Side-chain substitutions in a minibinder against an ABC transporter

An aspartate on a strand of the target, an ABC transporter, stood out in the starting complex: it hydrogen-bonded to binder tyrosines while its backbone paired with a binder strand. Every structure and effect described here was predicted by computation, not measured.

Target sequence: MKVLEVVREPLDIIKWGSKEEREEEAIKALQKVQLPVSPEFLNRYCYALSGGQRQRLAIARALVTKPKLLIADEVTSMLDPSTQANLLRELKALQNRHGFAMLYITHDLHLARKIADKVYVMYRGEIVERGVSFEIFENPEHVYTKRLLREAFRDLV

Starting binder sequence: MDFFIRYAKDLEDAKKVLEEYGKLYSEKGKEFFLEKEYLKAFLEIIKEVMKDGEIVVVIYKEE

That aspartate was Asp73. The 63-residue binder laid its first strand along target Leu69 to Asp73, and its second between the target strands carrying Tyr104 and Tyr120. Its helices covered nonpolar target residues including Ile71, Ile105 and Met122. Each round introduced substitutions into the working design, the best binder so far.

In round 1, the I46P/E48Q/E63L variant was predicted to bind worse than the starting design and was discarded. Binder Ile46 had rested against target Leu69 and Leu103, whereas proline only grazed Leu69 and may have strained the helix. Binder Gln48 kept a hydrogen bond to target Tyr120 but lost the salt bridge to Arg130. Binder Leu63 exchanged a salt bridge with target Arg124 for packing around Tyr144 and Leu148. The separate effects were unresolved.

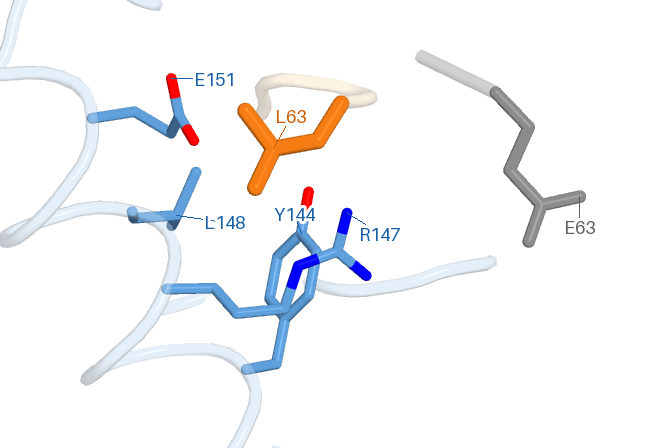
E63L near target Tyr144, Arg147, Leu148 and Glu151, with the old binder overlaid on the new pose, the old side chain gray, the new one orange and target residues blue. Only one of the repeated predictions is pictured each time, with dashes for its possible hydrogen bonds; a bond that most other predictions lack is treated as absent in the text.

In round 2, the binding outlook for I5V/Y21F was likely neutral, and the pair was not kept. Binder position 5 shifted from target Ala62 to Leu70. Binder Phe21, lacking a hydroxyl, lost the hydrogen bond to target Asp73 and contact with Ile105, but reached Ile71 and Ala72, which may have compensated.

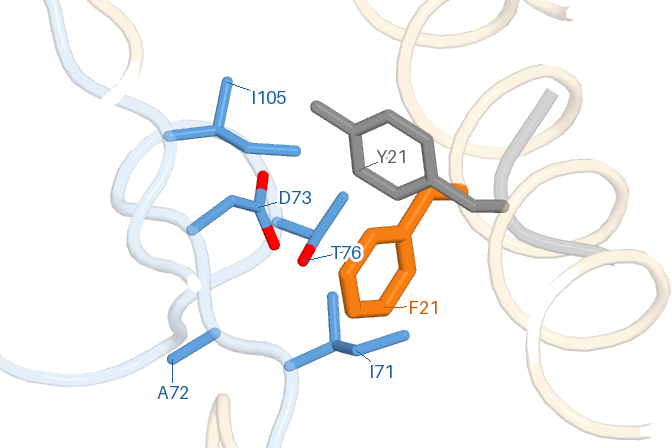
Y21F beside target Ile71, Ala72, Asp73 and Ile105.

In round 3, the E37K/M50Y variant was modelled as about as good a binder as the working design, which stayed. Binder Lys37 gained a hydrogen bond to the backbone of target Arg124, while the bulkier binder Tyr50 lost methionine's contact with target Leu69. Gain and loss may have cancelled.

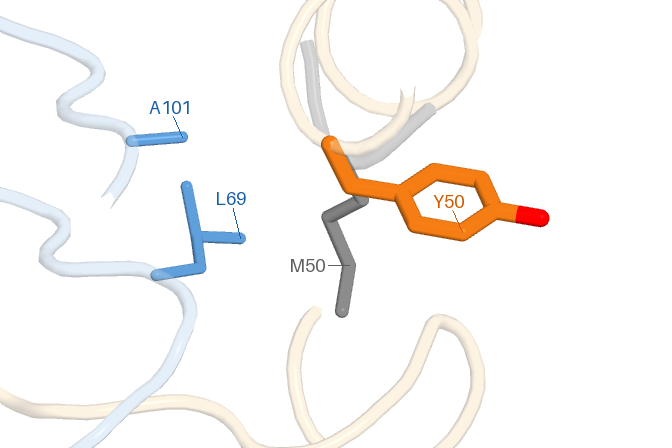
M50Y with target Leu69 and Ala101.

Round 4 changed the binder by I5V, V56T and V58A, with no net effect on predicted binding, and none was retained. Binder Val5 made only glancing contacts, and binder Ala58 no longer reached target Met122. The second strand kept its backbone hydrogen bonds to target Met102, Tyr104 and Thr106, which plausibly explained the tolerance.

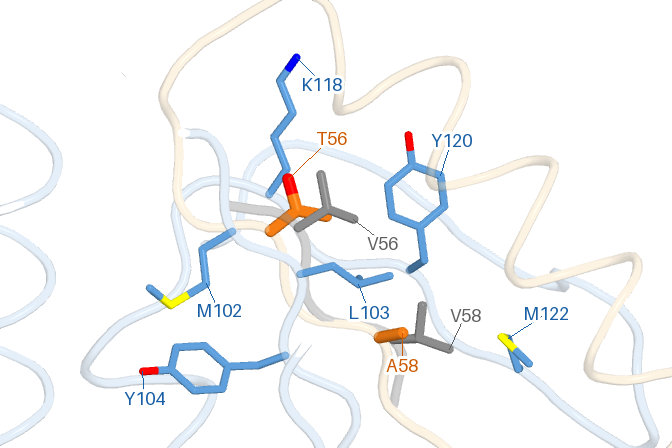
V56T and V58A among target Met102, Tyr104, Tyr120 and Met122.

Round 5 evaluated K61E, and the computed call was neutral, so lysine stayed. Binder Glu61 replaced a salt bridge to target Glu151 with an encounter between like charges. It still touched target Leu148 and gained a backbone hydrogen bond to Tyr144, perhaps offsetting the repulsion.

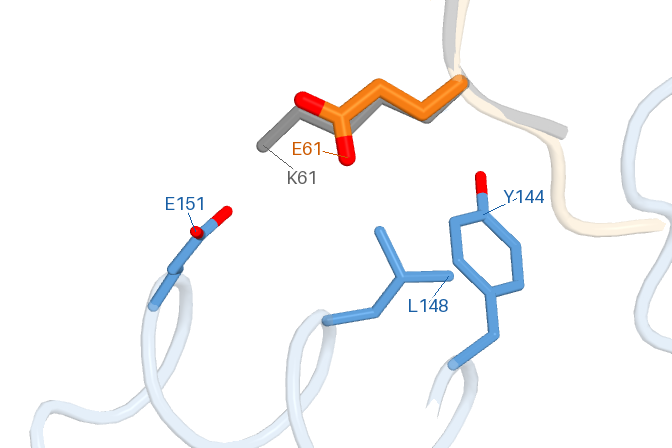
K61E near target Tyr144, Leu148 and Glu151.

In round 6, the I5N/R6H/E63D variant was predicted to bind worse than the working design and was dropped. Binder Ile5 had touched target Ala62, but asparagine found no stable partner. Binder His6 preserved backbone pairing with target Ile71, while binder Asp63 lost the salt bridge to target Arg124. A polar residue facing a nonpolar patch was one possible cause.

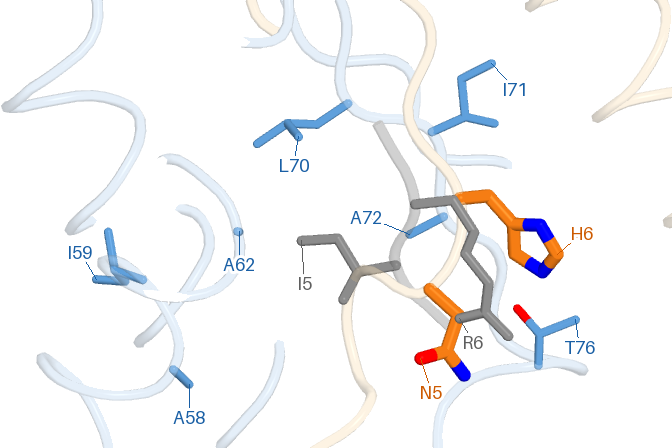
I5N and R6H near target Ala58, Ile59, Ala62, Leu70 and Ile71.

In round 7, the predicted binding outlook for K9E was positive, and it entered the working design. Binder Lys9 had only brushed target Lys68, and glutamate lay just as loosely near Thr65, Pro67 and Lys68. These contacts did not explain the gain, although charge reversal near a lysine could have replaced repulsion with attraction.

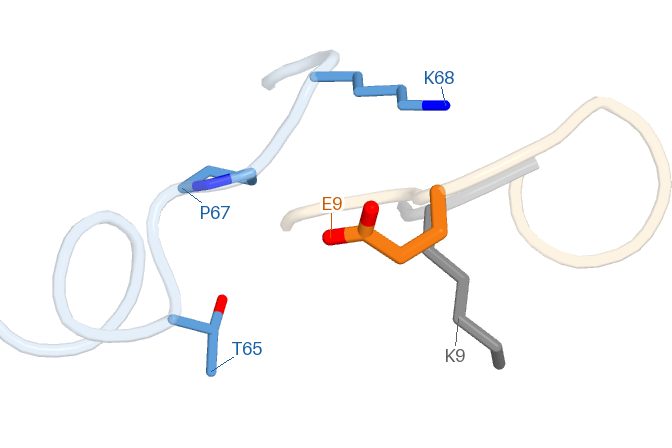
K9E beside target Thr65, Pro67 and Lys68.

In round 8, the R6D/I55F variant was modelled as a better binder than the working design, and both substitutions were carried forward. Binder Asp6 kept its pairing with target Ile71 and added a salt bridge to target Arg61, which arginine could not form. Binder Phe55 retained isoleucine's contacts with target Lys92, Gln95, Met102 and Ile115 and extended to Leu91 and Tyr104. Charge matching, fuller packing or both could have been responsible.

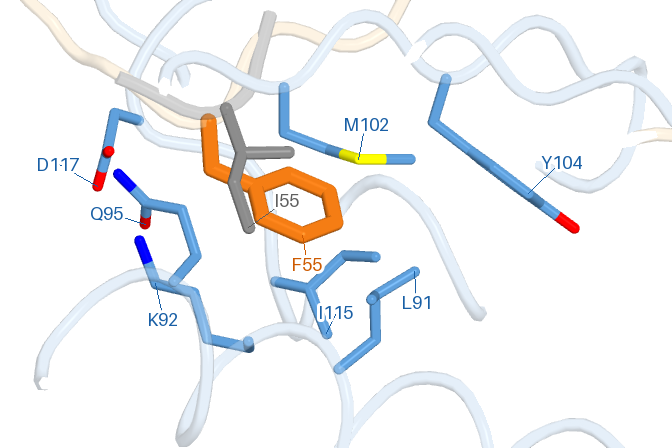
I55F among target Leu91, Lys92, Gln95, Met102, Tyr104 and Ile115.

Round 9 changed the binder by M1Q, M50L and V56T; predicted binding was enhanced, and all three were adopted. Binder Gln1 gave up methionine's contact with target Gln55, and binder Leu50 stayed against target Leu69. Binder Thr56, branched like valine and similarly suited to a strand, kept its backbone bonds and traded contact with target Lys118 for Leu103. Nearby, binder Phe55 gained a backbone hydrogen bond to target Lys118. No single substitution could be credited.

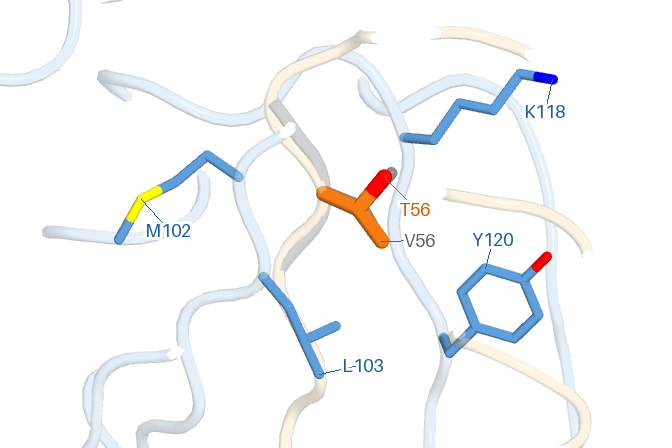
V56T with target Met102, Leu103, Lys118 and Tyr120.

Round 10 evaluated Y21F alone, and the computed call was unfavorable, so tyrosine stayed. The hydrogen bond to target Asp73 disappeared again. This time binder residues 21, 25 and 28 also lost contact with target Val75, and binder Lys30 lost its bond to the backbone of target Glu74. The hydroxyl may have come to support a wider network than in round 2, where I5V had also been present.

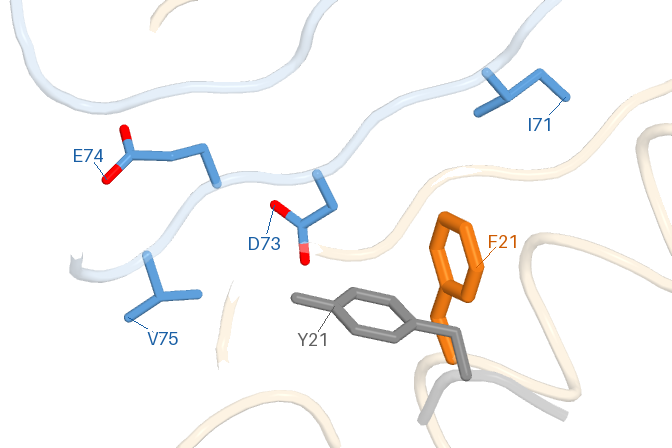
Y21F beside target Ile71, Asp73, Glu74 and Val75.

In round 11, the Y60L variant was predicted to bind about as well as the working design and was set aside. Like tyrosine, binder Leu60 paired with the backbone of target Thr106 and touched Met122, and it also reached Ile105. The aromatic ring appeared dispensable.

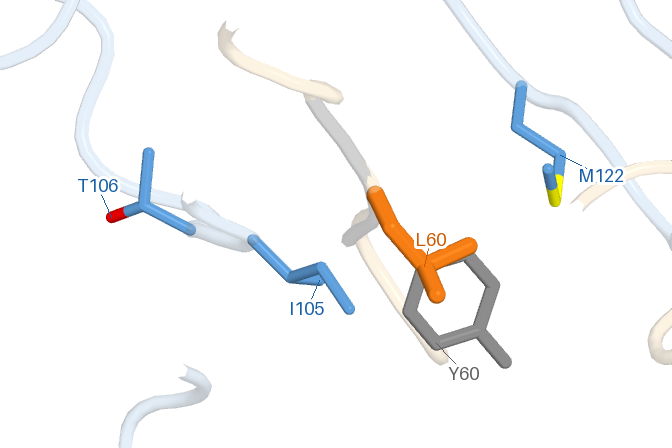
Y60L near target Ile105, Thr106 and Met122.

In round 12, the modelled binding outlook for Y38H was neutral, and it was not adopted. Binder Tyr38 had lain across target Met122, Arg124 and Gly125. The smaller histidine kept only Gly125 but hydrogen-bonded to its backbone, possibly an even exchange.

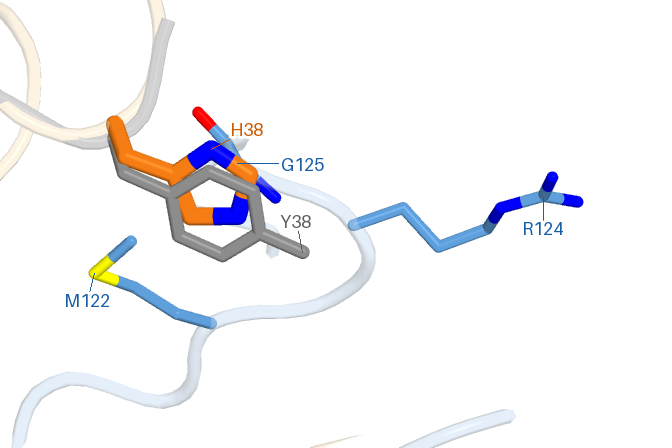
Y38H with target Met122, Arg124 and Gly125.

In round 13, the E37K/V58A variant was computed to be about as good a binder as the working design, which was retained. Binder Glu37 had scarcely met the target, whereas lysine formed a salt bridge with target Glu126. Binder Ala58 kept its backbone bonds but lost packing against target Leu103 and Met122, perhaps balancing that gain.

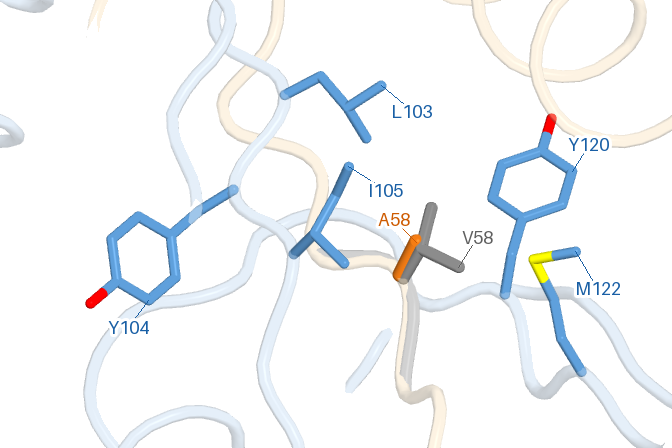
V58A among target Leu103, Tyr104, Ile105, Tyr120 and Met122.

Round 14 changed the binder by E37K, Y38V and F42L, with no net effect on expected binding, and none was kept. Binder Lys37 again paired with target Glu126, while binder Val38 surrendered most of tyrosine's packing. Binder Leu42 covered target Ile105 and Met122 as phenylalanine had, suggesting that an aliphatic side chain could serve there.

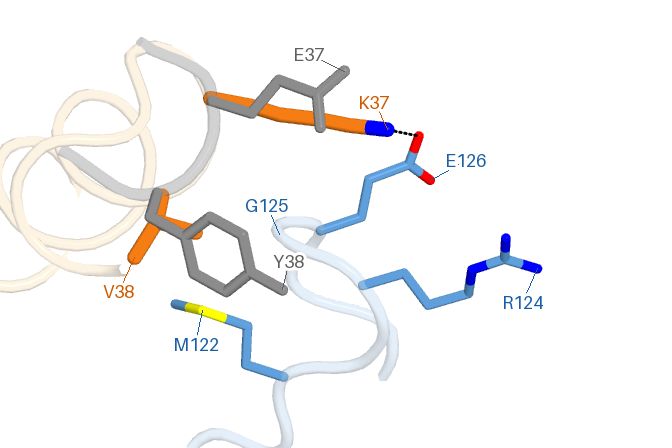
E37K and Y38V near target Met122, Arg124, Gly125 and Glu126.

Round 15 evaluated E48P/F55A; the computed call was unfavorable, and the pair was rejected. Binder Ala55 kept its backbone bonds but, of the target residues that had surrounded the ring, rested only against Lys92. Binder position 48 merely skimmed target Tyr120 before and after. An emptied pocket, a helix disturbed by proline, or both could have explained the decline.

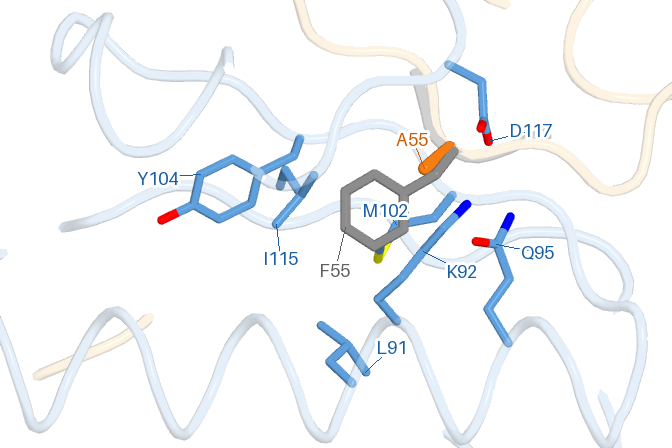
F55A among target Leu91, Lys92, Gln95, Met102, Tyr104 and Ile115.

In round 16, the V57I variant was predicted to bind about as well as the working design and was not taken up. Binder Ile57 kept valine's backbone bonds to target Lys118 and Tyr120 and its contacts with Ala112 and Ala116, but lost Ile115. The extra bulk brought no evident advantage.

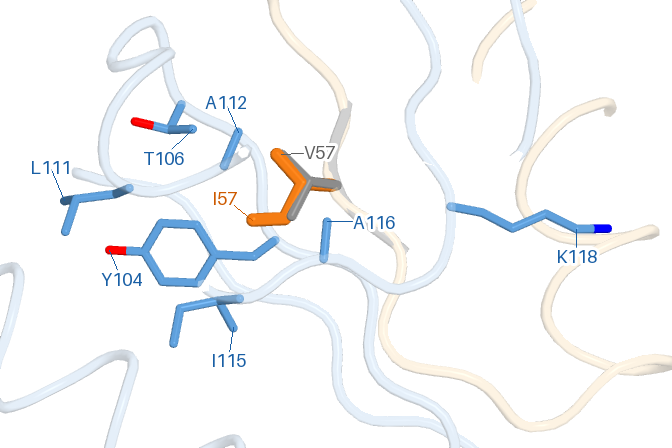
V57I near target Ala112, Ile115, Ala116 and Lys118.

The best design overall emerged from round 9 and carried M1Q, R6D, K9E, M50L, I55F and V56T. It was predicted to bind far better than the start, with a confidently modelled interface.

Final binder sequence: QDFFIDYAEDLEDAKKVLEEYGKLYSEKGKEFFLEKEYLKAFLEIIKEVLKDGEFTVVIYKEE

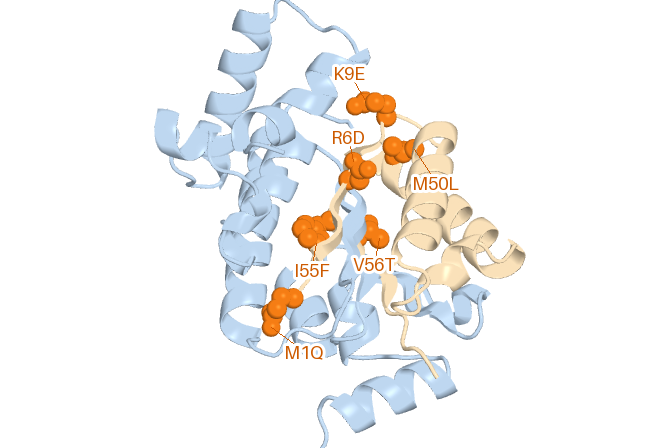
The final complex, with the target pale blue, the binder pale orange and side chains that differ from the start as orange spheres.

Taken together, the predictions favored a binder whose residues 4 to 8 and 54 to 60 paired with target strands through the backbone. Along these segments, the preferred design had a nonpolar residue at position 5, a large hydrophobic ring at 55 reaching target Leu91 and Tyr104, and branched side chains at 56 to 59. It placed acidic residues at 6 and 9, near target Arg61 and Lys68, and a tyrosine at 21 to bond with target Asp73. Hydrophobic binder residues at 42, 45, 46 and 50 covered the target's sheet. Several of these preferences rested on grouped substitutions or on contacts alone.

Binder positions 37, 38, 57, 58, 60 and 61 tolerated the replacements tried, without net predicted gain. The predictions argued against removing the hydroxyl of binder Tyr21 from the improved design. Less certainly, because the changes came in groups, they disfavored proline in the third helix, a polar residue at 5, a small one at 55, and loss of the salt bridge between binder Glu63 and target Arg124.